The target was a bacterial Tyr recombinase domain-containing protein.

Target sequence: MPKVDRNGQAAVLQVDDLDRVFAQLPQPHRLIFQIAYYTAARIGEVVQLQAEDVLKSHLVYRAQNTKTKRTREVAIAPPLRKLLDQAQLPRSGYLFPGRFGWHLTTRACDKALREAVDYLGIRGVSTHSFRRSLLTYLHFEKGHSLRTLQQITQHQDIGNLAKYLEVGKLEADEALRSAWE

Starting nanobody sequence: QVQLVESGGGVVQPGRSLRLSCAASGSISNIRAMGWYRQAPGKQRELVASINLVSGIKNYADSVKGRFTISRDNSKNTMYLQMNSLKPEDTAVYYCYAFEAVFDDDLMETEYDYWGQGTQVTVSS

All structures and binding effects described here were predicted by computation, and none was measured.

The first mutant changed binder Tyr97 to Met in CDR3 and outperformed the starting design in silico, becoming the parent. Both side chains rested against target Phe100, so this contact apparently needed no aromatic ring. Binder Phe103 also gained packing with target His103.

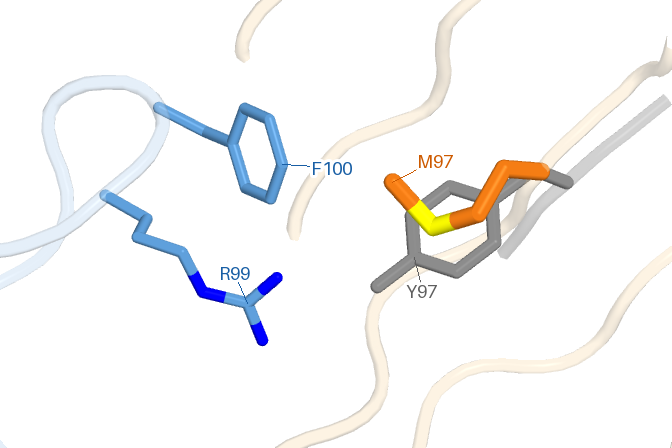
Binder Tyr97 to Met, with the old side chain in gray, the new one in orange, and target Arg99 and Phe100 in blue. In every panel, a dashed line is a polar contact in that particular model; the text counts only contacts that most of the models share.

Changing binder Phe99 to Ser and Asp105 to Leu in CDR3 gave far worse predicted binding. Phe99 had packed against target Arg99, Phe100 and Trp102, whereas Asp105 only grazed target Lys67. The mutant could not be placed reliably. Loss of the ring was a plausible cause, although neither change was tested alone.

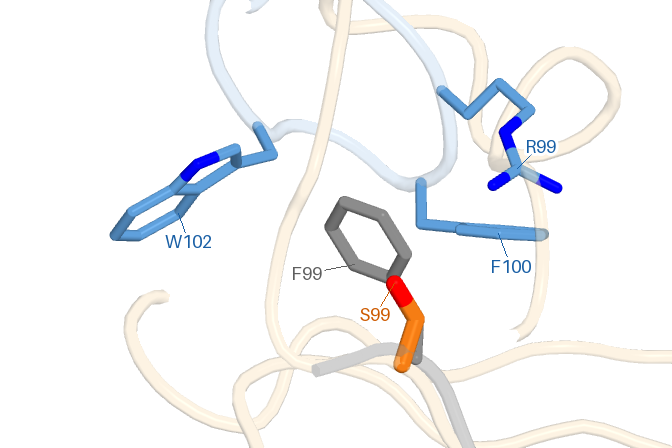
Binder Phe99 to Ser, overlaid on the parent's pose beside target Arg99, Phe100 and Trp102.

A mutant combining Ser50 to Thr in CDR2 with Glu109 to Tyr in CDR3 greatly underperformed in silico. In the parent, Ser50 touched target Phe100, while Glu109 lay against target Thr105 and Thr106 and hydrogen-bonded to the latter's backbone. No dependable complex emerged to show which change was responsible.

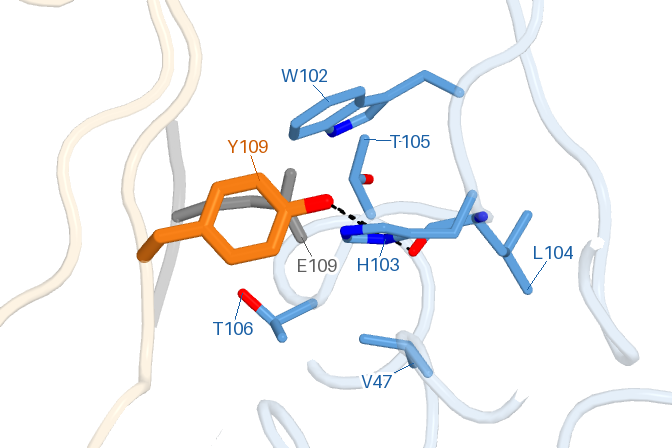
Binder Glu109 to Tyr near target Trp102, Thr105 and Thr106.

With Arg32 to Met in CDR1 and Asn52 to Phe in CDR2, the binder was predicted to bind far worse. Arg32 had leaned on target Trp102, and Asn52 had hydrogen-bonded to the backbone of target Phe100 and Gly101. A phenyl ring cannot make those bonds, which may have mattered, but the mutant's placement was uncertain.

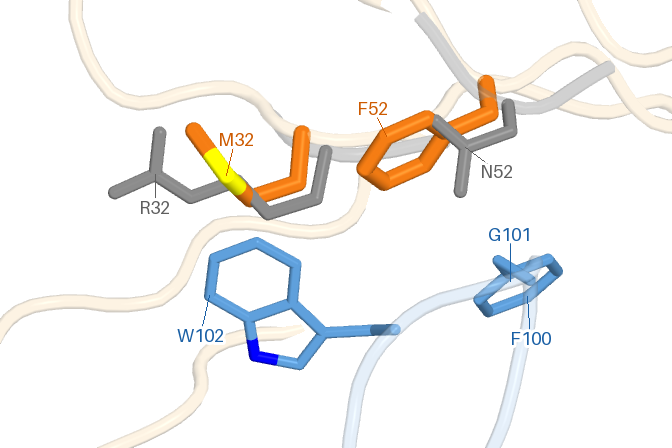
Binder Asn52 to Phe and Arg32 to Met around target Phe100, Gly101 and Trp102.

Ile57 to Glu in CDR2, paired with Phe99 to Trp, improved predicted binding, and both changes entered the parent. Glu57 just brushed target Gly101, where isoleucine had made no lasting contact. Binder Trp99 stayed against target Phe100 and Trp102 and exchanged target Arg99 for Thr105, while binder Arg32 and Asn52 gained hydrogen bonds to target Trp102. The larger ring may have filled this aromatic patch better, though its effect was not isolated.

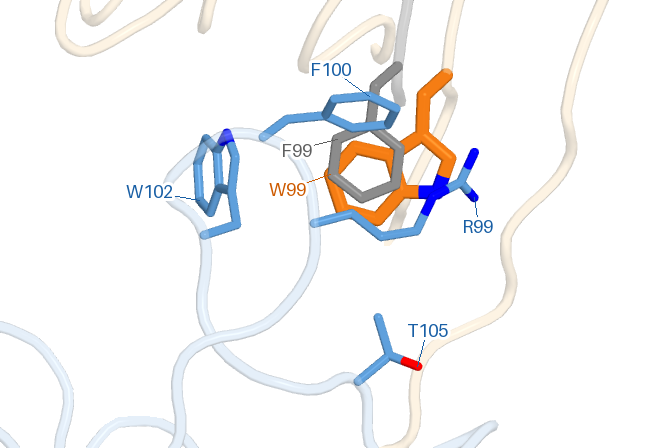
Binder Phe99 to Trp among target Arg99, Phe100, Trp102 and Thr105.

The CDR3 mutant carrying Glu111 to Ala and Asp113 to Arg underperformed the new parent by a wide margin in silico. Ala111 kept a hydrogen bond from its backbone to target Arg107 but lost the glutamate's packing and its hydrogen bond to target Thr105. Arg113 replaced a salt bridge to target Arg99 with a nearby like charge. Both changes removed acids from a basic surface, a likely reason for the decline.

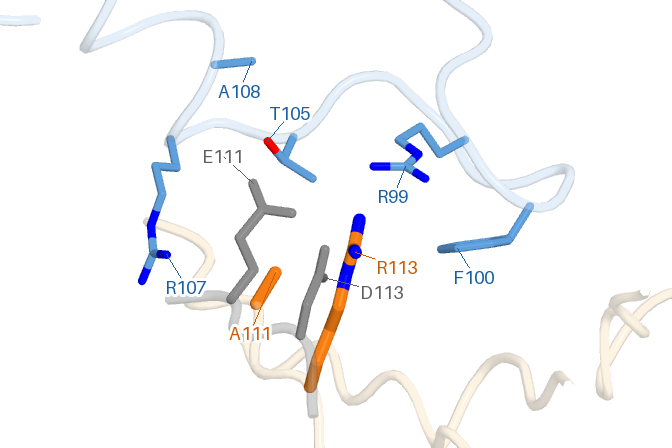
Binder Glu111 to Ala and Asp113 to Arg facing target Arg99, Thr105 and Arg107.

Met108 to Asp with Asp113 to Glu, also in CDR3, was predicted to bind much worse. Met108 had packed against target Ile43, Thr106 and Thr127, whereas the short, charged aspartate found no stable partner. Glu113 retained the salt bridge to target Arg99, but the binder shifted, and its Trp99 lost contact with target Thr105.

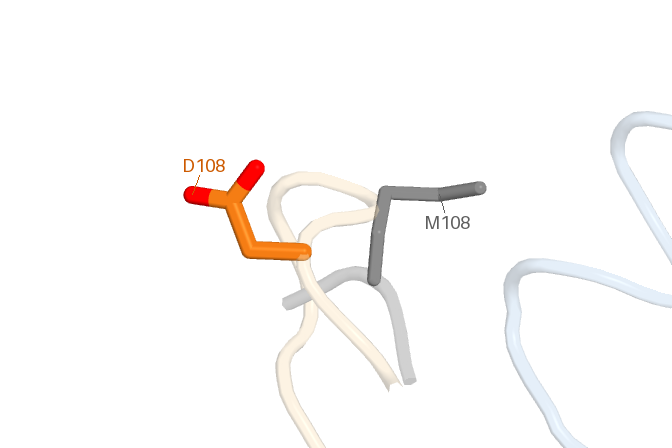
Binder Met108 to Asp, with the parent overlaid on the mutant's pose and no target residue near enough to draw.

Met108 to Asp alone underperformed the parent in silico, though less severely. Asp108 again lacked a stable contact, and binder Leu107 lost its packing against target Gly44 and Glu45. This suggested that methionine's nonpolar packing was useful, and that Asp113 to Glu had added a cost in the double mutant despite keeping its charge.

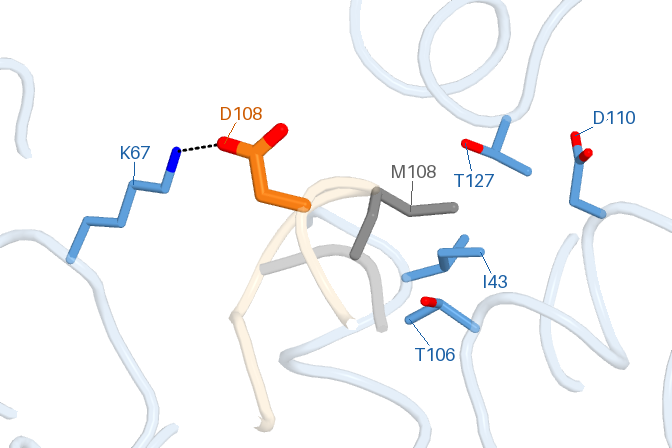
Binder Met108 to Asp near target Ile43, Thr106, Asp110 and Thr127.

Combining Ser50 to Thr with Asp106 to Asn in CDR3 produced a mutant predicted to bind better, which became the parent. Thr50 kept the contact with target Phe100, and Asn106 replaced a salt bridge to target Lys67 with a hydrogen bond. These contacts did not readily explain the gain. Because Thr50 was tolerated here, Glu109 to Tyr became the likelier cause of the earlier decline when those changes were paired.

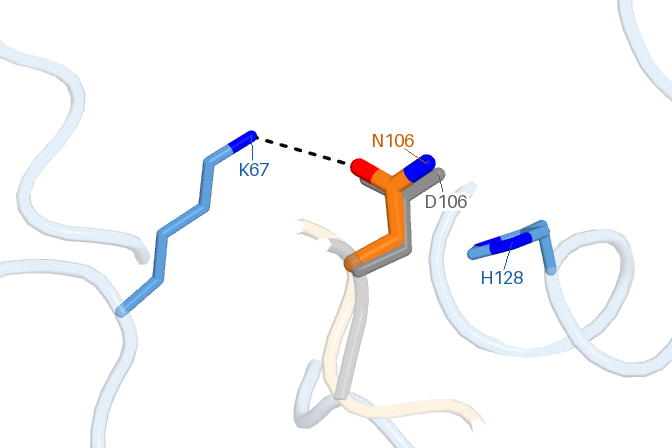
Binder Asp106 to Asn beside target Lys67 and His128.

Changing binder Glu109 to Arg and Glu111 to Ser sharply worsened predicted binding. Arg109 formed a salt bridge with target Asp110 but gave up the glutamate's hydrogen bonds to target Thr106. Ser111 scarcely reached target Thr105, whereas Glu111 had hydrogen-bonded to it and paired with target Arg99. The binder shifted, and its new contacts apparently did not offset the losses.

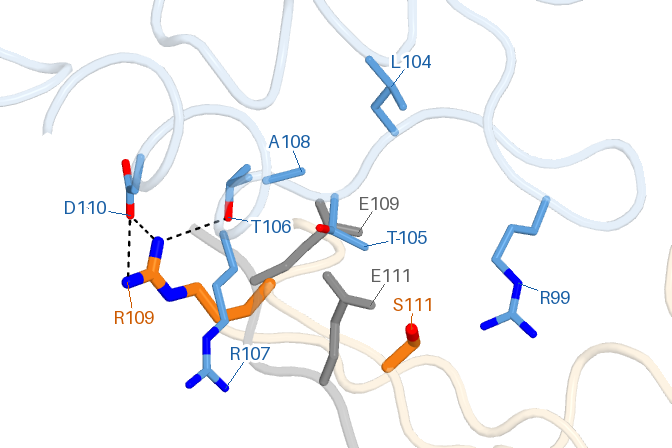
Binder Glu109 to Arg and Glu111 to Ser with target Arg99, Thr105, Thr106, Arg107 and Asp110.

The mutant with Arg32 to Lys and Met108 to Tyr heavily underperformed in silico. Lys32 still lay against target Trp102, but its backbone no longer hydrogen-bonded to it, and binder Asn52 lost contact with that tryptophan. Tyr108 engaged target His128 instead of Thr106 and Thr127. Like aspartate, tyrosine did not reproduce methionine's packing, though either change could have contributed.

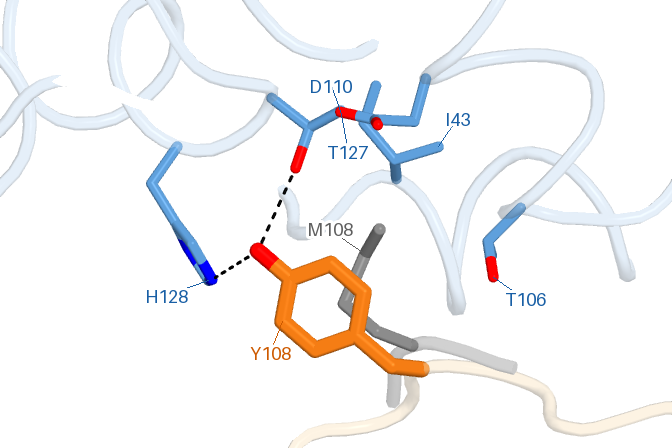
Binder Met108 to Tyr near target Thr106, Thr127 and His128.

For Arg32 to Tyr with Ala33 to Phe, both in CDR1, predicted binding was far worse. The original residues had contacted target Trp102 and Phe100, respectively. The added rings may have crowded this patch, but the modelled complex was too uncertain to tell.

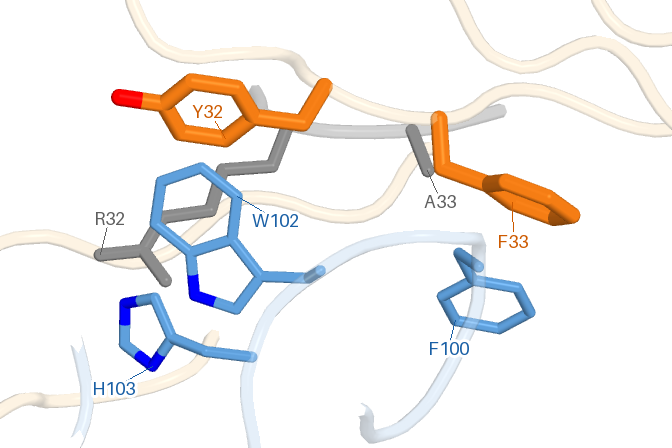
Binder Arg32 to Tyr and Ala33 to Phe beside target Phe100, Trp102 and His103.

Val54 to Thr in CDR2, together with Glu111 to Gln, greatly underperformed in silico. The more polar Thr54 only skimmed target Trp102, against which valine had packed, and binder Arg32 and Asn52 lost their hydrogen bonds to it. Neutral Gln111 lost the salt bridge to target Arg99 and hardly met target Thr105. Every replacement of binder Glu111 thus accompanied a large decline, though always alongside another change.

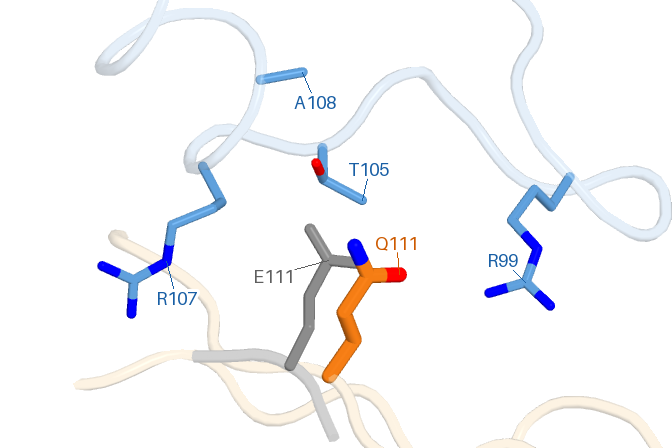
Binder Glu111 to Gln with target Arg99, Thr105, Arg107 and Ala108.

A mutant bearing Asn52 to Ser in CDR2 and Leu107 to Pro in CDR3 was predicted to bind far worse. Asn52 had hydrogen-bonded to target Phe100, Gly101 and Trp102, and Leu107 had nestled among target Arg42, Gly44, Glu45, Thr66 and Lys67. Serine may have been too short, or proline may have distorted the loop, but no trustworthy pose was obtained.

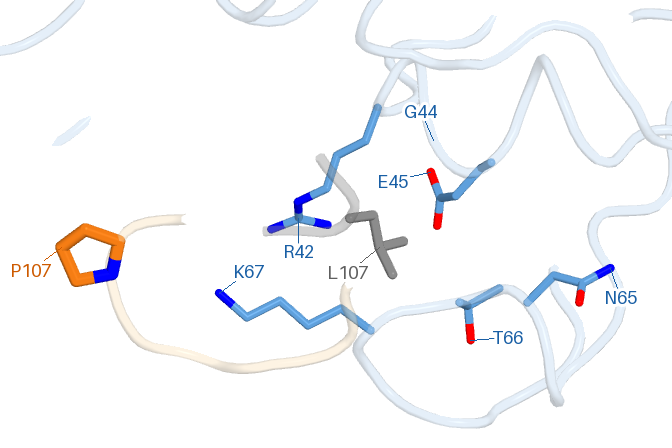
Binder Leu107 to Pro, overlaid on the parent's pose among target Arg42, Gly44, Glu45, Thr66 and Lys67.

With Asn52 to Tyr and Asp105 to Phe, the binder underperformed severely in silico. Asp105 had made only glancing contact with target Lys67, so disruption of Asn52's hydrogen bonds seemed the likelier cause. As with the other replacements of Asn52, none made alone, the binding arrangement was unresolved.

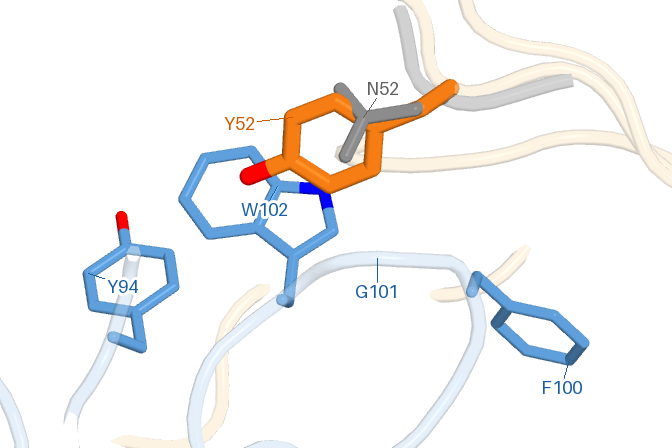
Binder Asn52 to Tyr, overlaid on the parent's pose near target Tyr94, Phe100, Gly101 and Trp102.

The best design carried Ser50 to Thr, Ile57 to Glu, Tyr97 to Met, Phe99 to Trp and Asp106 to Asn. It was predicted to bind far better than the starting nanobody, with a confidently modelled interface.

Final sequence: QVQLVESGGGVVQPGRSLRLSCAASGSISNIRAMGWYRQAPGKQRELVATINLVSGEKNYADSVKGRFTISRDNSKNTMYLQMNSLKPEDTAVYYCMAWEAVFDDNLMETEYDYWGQGTQVTVSS

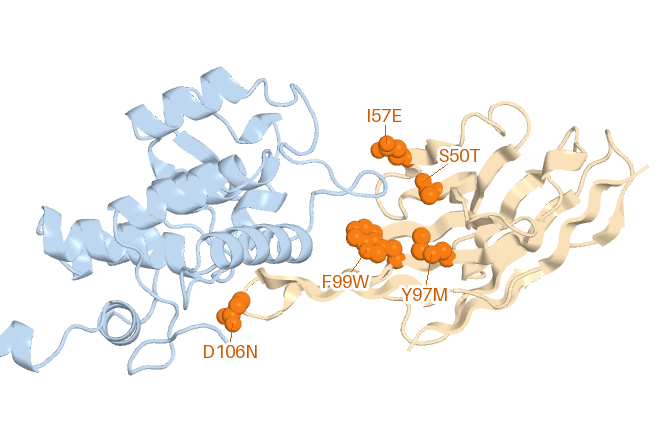
The final complex, with the target in pale blue, the binder in pale orange and the changed side chains as orange spheres.

Overall, the predictions favored a binder that surrounded target Phe100 and Trp102 with a large aromatic at position 99, methionine at 97, compact side chains at 33, 50 and 54, and the hydrogen bonds of Asn52 and the Arg32 backbone. In CDR3, they favored nonpolar Leu107 and Met108 for packing, Glu109 for hydrogen bonding to target Thr106, and acidic Glu111 and Asp113 opposite target Arg99, while a neutral amide at 106 sufficed for target Lys67. The features to avoid, inferred mostly from paired changes, were new aromatic rings at binder positions 32, 33, 52 and 109, a small residue at 99, proline at 107, aspartate or tyrosine at 108, and loss or reversal of negative charge at 109, 111 and 113.